# Design review: a minibinder against Prochlorococcus annexin

The target is annexin from Prochlorococcus, possibly a single domain of it: MKEMHNENNIMTSSAKKYNHYQNSSNKYSEFDKRKLRGKMNNLFNGSAEDKLKALNLAEELADKSTLPILRRGLKDMDPEIVELSASLIGKFK

The starting minibinder is: PMSKAERKEFLKRIAKVLSKYPLEDIEEFLEVLEEDPGDGMSDEVMKEYIELLKEIRAKKEAEAAAQ

Computed backbone of the complex, before any changes:
Amino acid sequence: MKEMHNENNIMTSSAKKYNHYQNSSNKYSEFDKRKLRGKMNNLFNGSAEDKLKALNLAEELADKSTLPILRRGLKDMDPEIVELSASLIGKFK
Amino acid sequence: PMSKAERKEFLKRIAKVLSKYPLEDIEEFLEVLEEDPGDGMSDEVMKEYIELLKEIRAKKEAEAAAQ
Repeated sequence: MKEMHNENNIMTSSAKKYNHYQNSSNKYSEFDKRKLRGKMNNLFNGSAEDKLKALNLAEELADKSTLPILRRGLKDMDPEIVELSASLIGKFK
Repeated sequence: PMSKAERKEFLKRIAKVLSKYPLEDIEEFLEVLEEDPGDGMSDEVMKEYIELLKEIRAKKEAEAAAQ
């Protein structure tokens, strides 16, 4: 179990991630976005673990329509949730 | 509801994290908090949070003016 490809994977990883989220409509229809936002809202009624799942979905969707969820996260009592939410808000603008 | 110890730890952690953001982000965070109170956070905690952000904003404004 050796990590033999770190140097090459760094550039590929960054390019892959950026391209994947560059245009939020690339992978998700408006119907899919609405369903995902509904799931995010439900998750935000749950545990800190559930809220982290919701924020991960918001990051994957990479769309301005997740701003209401991220803004809700800024008002969370869990500092980890606030931190991630603030980070995502800054990246999507 | 948050205990007093949890509230203090929350605010301490938030201060460290959010003080790294530029002024324009701090202003947006304040708009968010003042526009609509959050679920599950007491009025007292929310007030302390807003006051913390105002302190961060003031520091960043002073730093910009000192340039």

Every structure and outcome here is a computed prediction, and none has been measured.

## The loop after helix 2

When D to E at binder position 39 is modeled, the stability of the complex is essentially unaffected. D39 forms a salt bridge with target R72, whereas the longer E39 only grazes target K75, which suggests the bridge is dispensable. The starting sequence remains the working design.

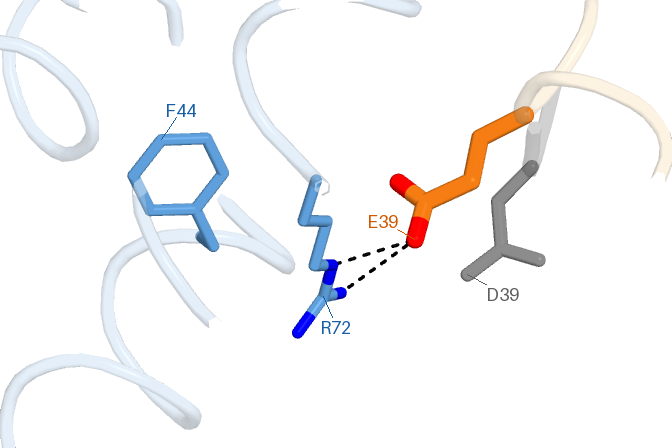
D to E at position 39 near target F44 and R72, with the old side chain gray, the new one orange and target residues blue. Throughout, dashed lines are the polar contacts of just the one model drawn; the description keeps to bonds found in a majority of the models.

## Helices 1 and 2 and their adjoining loops

Introducing V to I at position 32 raises the binder's predicted affinity. Either side chain rests against target R71 and L74 from helix 2, so the extra methyl group probably fills the same site more snugly. The mutation joins the working design.

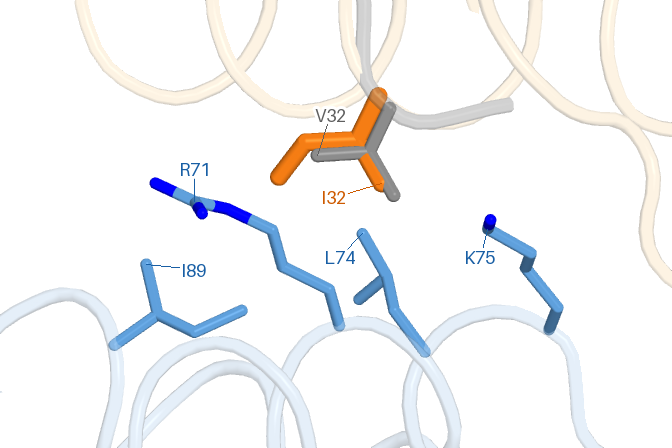
V to I at position 32, with target R71, L74, K75 and I89.

With Y to T at position 21 and G to V at position 40 installed, the design is predicted to be a far inferior binder. Y21 lies against target A86 and hydrogen-bonds to the backbone of target S87, while the short T21 makes no lasting contact. In the other loop, V40 settles against target M77, which glycine only brushed, and binder I32 loses target L74. Losing the ring is a plausible cause, but the mutations are not separated. Neither is kept.

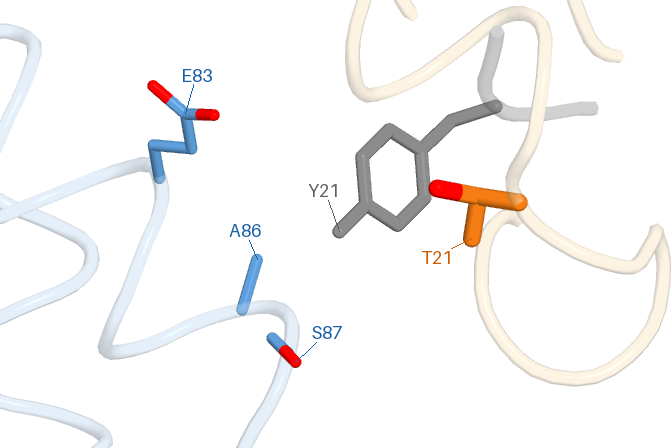
Y to T at position 21, with target E83, A86 and S87.

As for I to V at position 14, the modeled binder ends up binding about as well as before. The smaller side chain still reaches target P79 and V82 from helix 1, so the missing methyl group seems to matter little. The working design keeps I14.

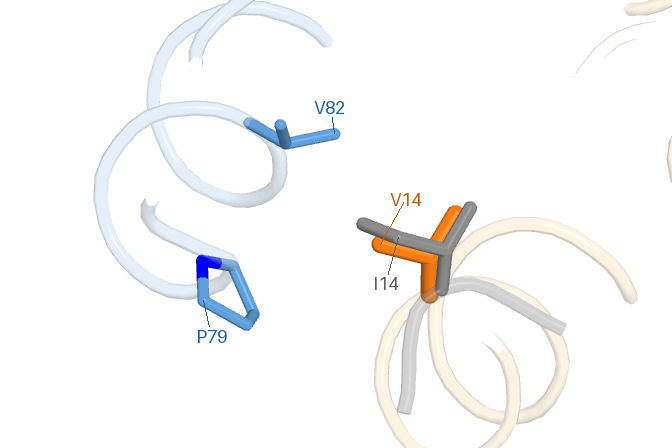
I to V at position 14, with target P79 and V82.

Following E to D at position 28, the binder is expected to bind about as tightly as the working design. The shorter acid on helix 2 trades a salt bridge with target K93 for a glancing contact, while binder Y21 gains packing against target S87. A nearby negative charge may be enough for the lysine. E28 stays.

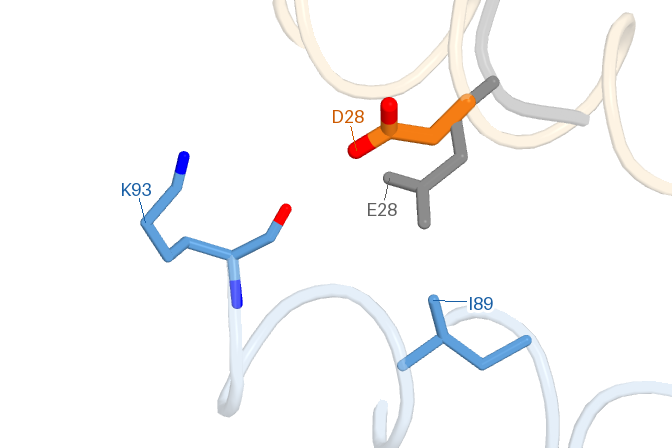
E to D at position 28, with target I89 and K93.

Assuming the binder acquires L to R at position 18 and Y to K at position 21, the complex is predicted to be far less stable. Beforehand, L18 on helix 1 skims target A86, and Y21 engages target A86 and S87. The variant cannot be placed reliably, so its contacts are unknown. Positive charges probably suit this largely nonpolar patch poorly, and both mutations are dropped.

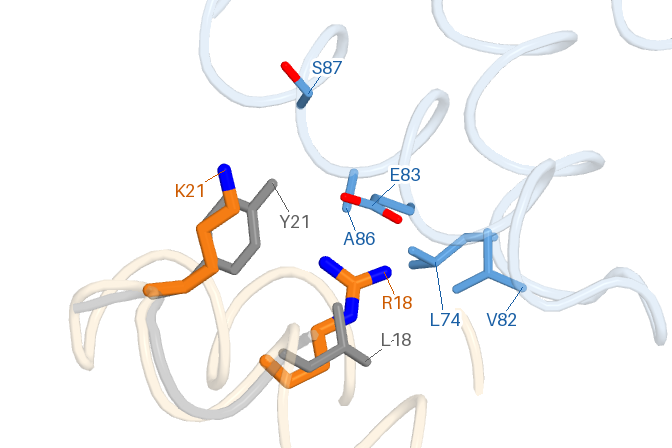
Y to K at position 21 and L to R at position 18, overlaid on the working design's pose, with target L74, V82, E83, A86 and S87.

When R to K at position 13 is modeled, the complex is about as stable as before. Both residues lean on target P79 from helix 1, presumably through their similar aliphatic stems, and binder Y21 picks up packing with target S87. R13 is retained.

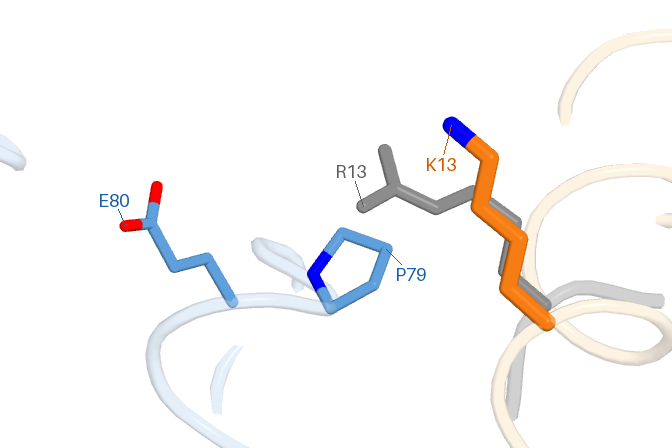
R to K at position 13, with target P79 and E80.

## The binder's helix 2 beside target K93

Introducing D to S at position 25 and E to G at position 28 sharply lowers predicted affinity. Each acid forms a salt bridge with target K93, and neither replacement holds on to the target, although binder I32 gains target I89. Leaving the lysine without an acidic partner is a likely cost, and glycine may also loosen the helix. The acids stay.

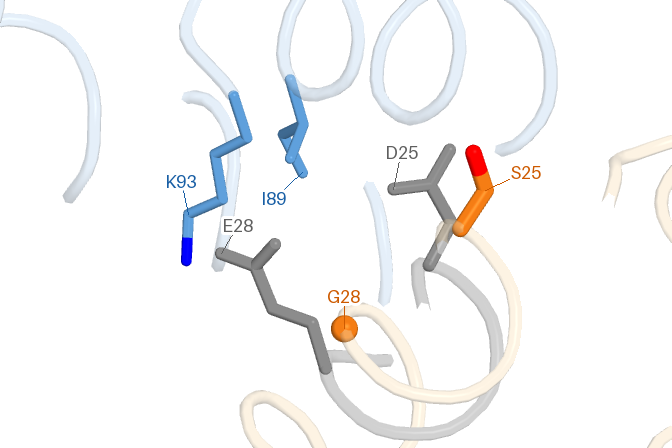
E to G at position 28 and D to S at position 25, with target I89 and K93.

With E to P at position 28 installed, the design is expected to be an inferior binder. The bridge to target K93 disappears, and proline offers no stable contact in its place. Since aspartate gives up that bridge harmlessly, the penalty more likely reflects the lost charge or proline's distortion of the helix. The mutation is set aside.

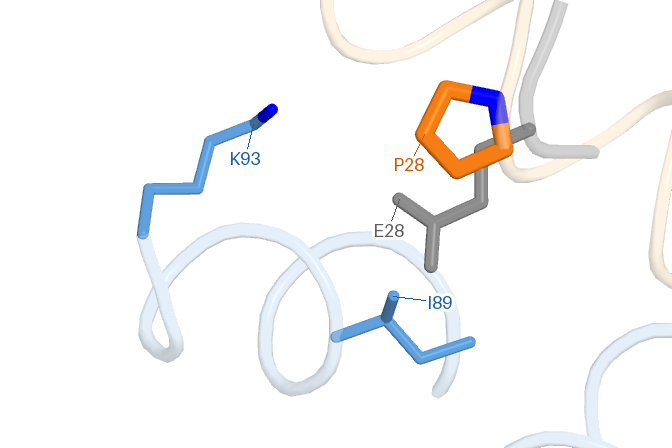
E to P at position 28, with target I89 and K93.

## The target face around L74, P79 and V82

As for I to T at position 14 with P to F at position 37, the binder ends up binding far worse in the prediction. T14 keeps target V82 but lets go of target P79. In the loop, P37 lightly touches target K75, while F37 finds no consistent partner. A polar group on a nonpolar patch or the loss of proline's rigidity could each be responsible. Neither mutation is carried forward.

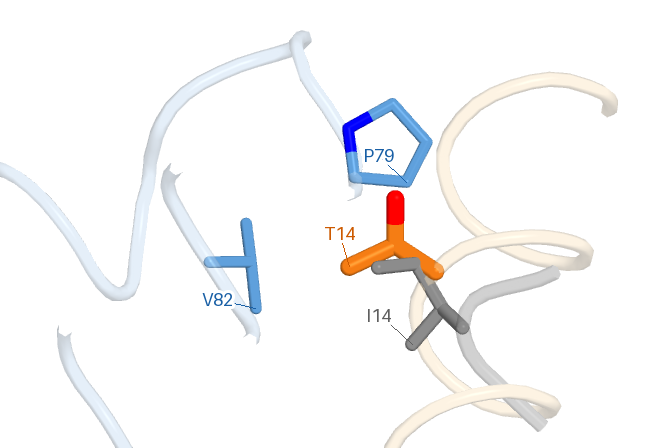
I to T at position 14, with target P79 and V82.

Following I to F at position 32, the binder is predicted to bind much less tightly. F32 retains target R71 and L74, reaches target I89 and adds a backbone hydrogen bond to target K75. These contacts do not explain the loss, though the ring may be too bulky to sit without strain. I32 stays.

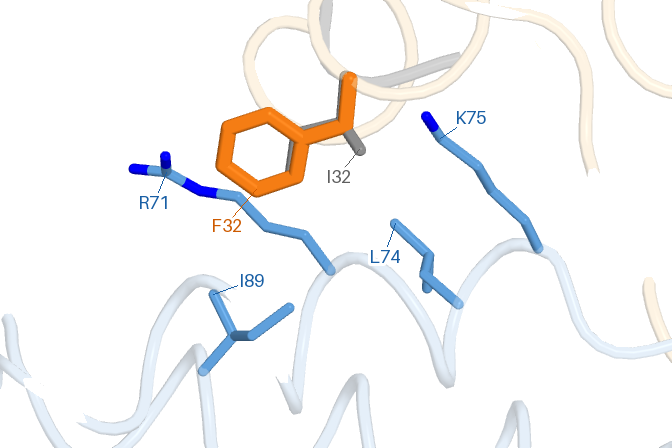
I to F at position 32, with target R71, L74, K75 and I89.

Assuming the binder acquires E to R at position 28 and F to V at position 29, the modeled complex will be far less stable. In the working design, E28 pairs with target K93 and F29 covers target L74, A86 and I89. No dependable binding arrangement emerges for the variant. Charge repulsion and lost nonpolar bulk on helix 2 are both plausible causes, and the pair is discarded.

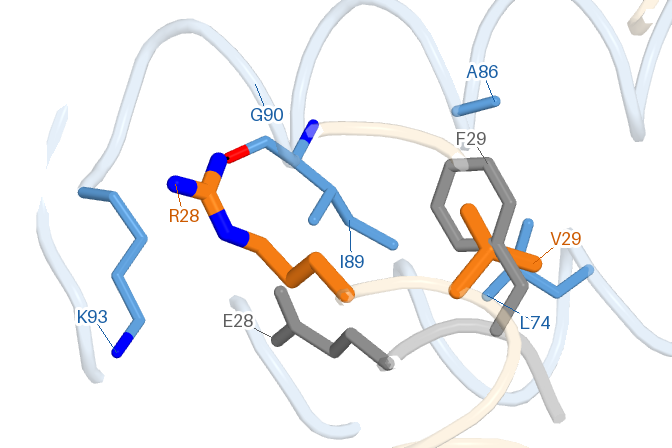
F to V at position 29 and E to R at position 28, with target L74, A86, I89, G90 and K93.

When Y to W at position 49 is modeled, the complex is strongly destabilized. Y49 on helix 3 hydrogen-bonds to the backbone of target L74, whereas W49 instead presses against target L74 and V82. Binder D36 also loses its backbone hydrogen bond to target K75. New packing of binder Y21 with target S87 and binder V45 with target M77 does not compensate, suggesting that tyrosine's hydroxyl or smaller ring matters. Y49 is retained.

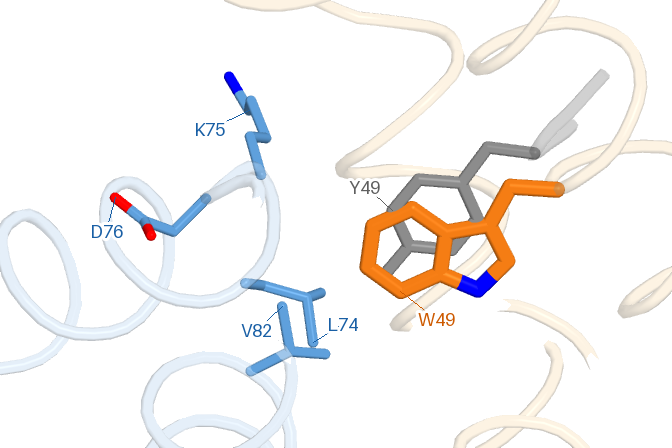
Y to W at position 49, with target L74, K75, D76 and V82.

Introducing V to I at position 17 and L to F at position 18 raises predicted affinity. On helix 1, I17 keeps target E83 and adds P79, while F18 spreads over target L74, V82 and A86, where leucine only skimmed A86. Binder I14 loses target P79, binder M41 loses target M77, and binder D36 loses its backbone hydrogen bond to target K75. Fuller coverage of the nonpolar face seems to outweigh these losses, although neither mutation can be credited alone. Both enter the working design.

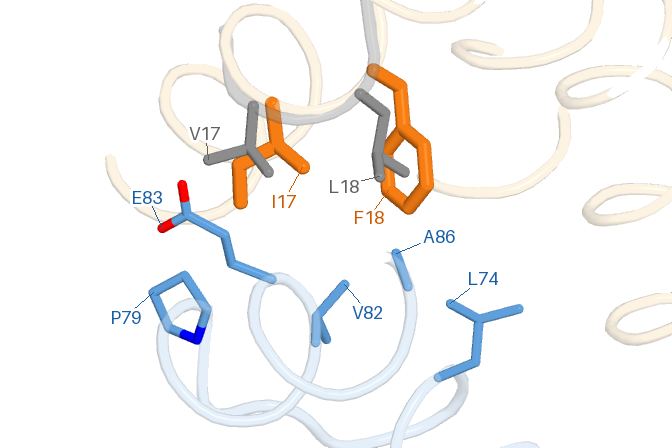
L to F at position 18 and V to I at position 17, with target L74, P79, V82, E83 and A86.

## The binder's helix 1 and the following loop

With Y to H at position 21 installed, the design is predicted to be a roughly equivalent binder. Histidine stays against target A86 but lacks the hydrogen bond to target S87. Meanwhile, binder E28 gains packing with target K93, and binder D36 gains a salt bridge and a backbone hydrogen bond to target K75. A ring may be the main requirement here, or those gains may offset the lost bond. Y21 stays.

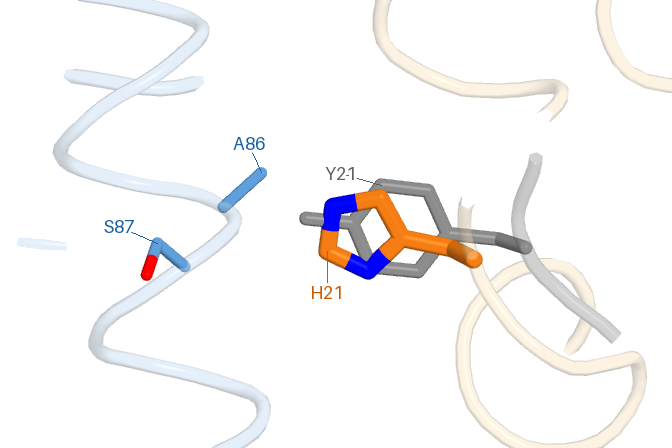
Y to H at position 21, with target A86 and S87.

As for F to I at position 10 with I to L at position 17, the modeled binder ends up binding much worse. I10 meets target M77 and P79 as F10 does, while L17 holds target E83 but loses P79. Binder L11 gains target M77, binder I14 regains target P79, and binder D36 recovers its backbone hydrogen bond to target K75. The contacts hardly account for so large a drop, which may reflect poorer shape fit at either position. Both mutations are dropped.

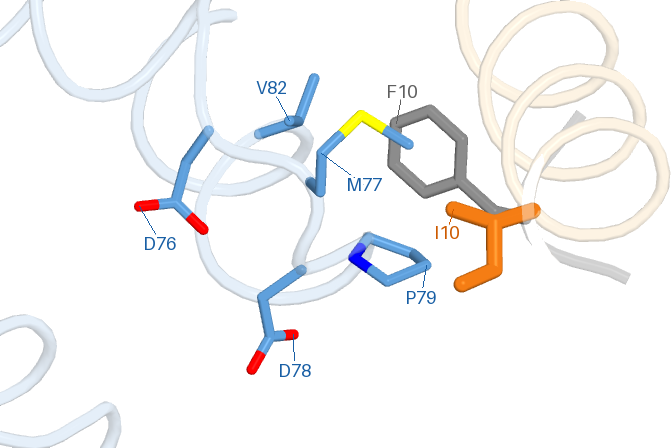
F to I at position 10, with target D76, M77, D78, P79 and V82.

## The nonpolar side of the binder's helix 2

Following F to M at position 29, the binder is expected to bind less tightly. Methionine keeps target L74 and A86 but not I89, and binder F18 slips off target L74. Binder D36 gains a salt bridge and a backbone hydrogen bond to target K75, yet these apparently cannot replace a broad ring that may also support its neighbors. F29 is retained.

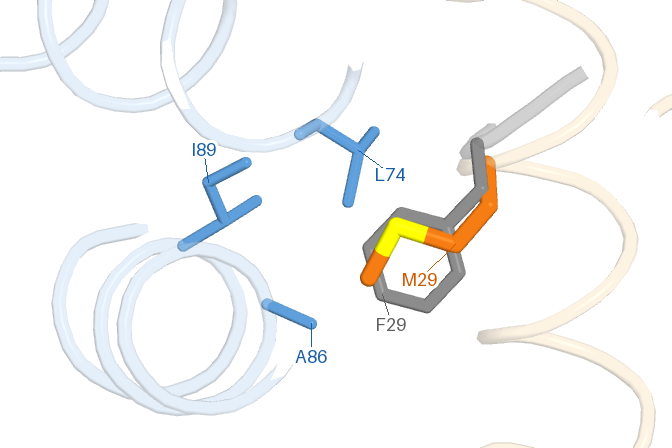
F to M at position 29, with target L74, A86 and I89.

Assuming the binder acquires I to L at position 32 and D to V at position 43, the complex is predicted to be less stable. L32 keeps target R71 and L74 and adds I89, while loop residue 43 loses its faint contact with target M77. Binder M41 regains target M77, and binder D36 regains its backbone hydrogen bond to target K75. The contacts leave the decline unexplained; leucine's different branching or a disturbed loop could contribute. Neither mutation is kept.

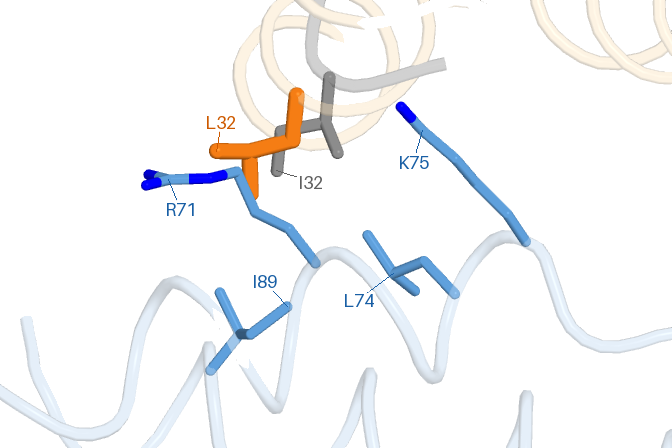
I to L at position 32, with target R71, L74, K75 and I89.

## The whole interface

The best design overall carries V to I at position 17, L to F at position 18 and V to I at position 32, and is predicted to bind far better than the starting design.

Its sequence is: PMSKAERKEFLKRIAKIFSKYPLEDIEEFLEILEEDPGDGMSDEVMKEYIELLKEIRAKKEAEAAAQ

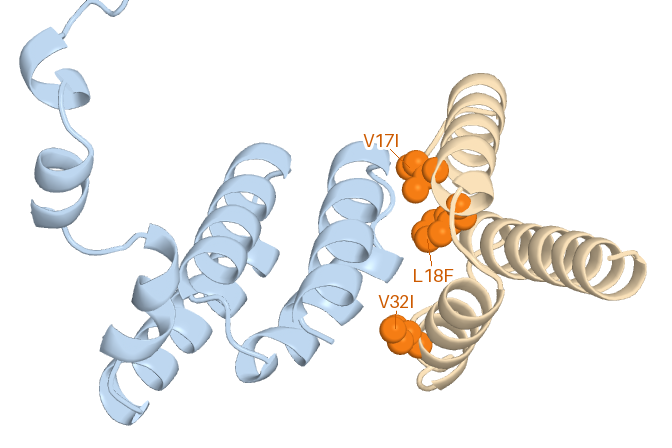
The final complex, with the target pale blue, the binder pale orange and side chains that differ from the start as orange spheres.

The predictions favor close nonpolar coverage of target L74, M77, P79, V82, A86 and I89. On the binder's helix 1, that means F10, isoleucine or valine at position 14, and I17 together with F18, though positions 10, 17 and 18 are tested only in paired mutations. Helix 2 does best with phenylalanine at 29 and isoleucine at 32, where valine appears too small and phenylalanine too large.

Around this core, the predictions favor a tyrosine or histidine ring at binder position 21, tyrosine at 49 to reach the backbone of target L74, and acids at 25 and 28 facing target K93. Conservative swaps at binder positions 13, 28 and 39 are tolerated without predicted gain. The predictions argue against proline at 28, methionine at 29 and tryptophan at 49. Paired trials also caution against removing both acids, placing positive charges at 18, 21 or 28, or putting threonine at 14 or 21. Bulk added merely to touch more of the target is best avoided, since new contacts often accompany weaker predicted binding.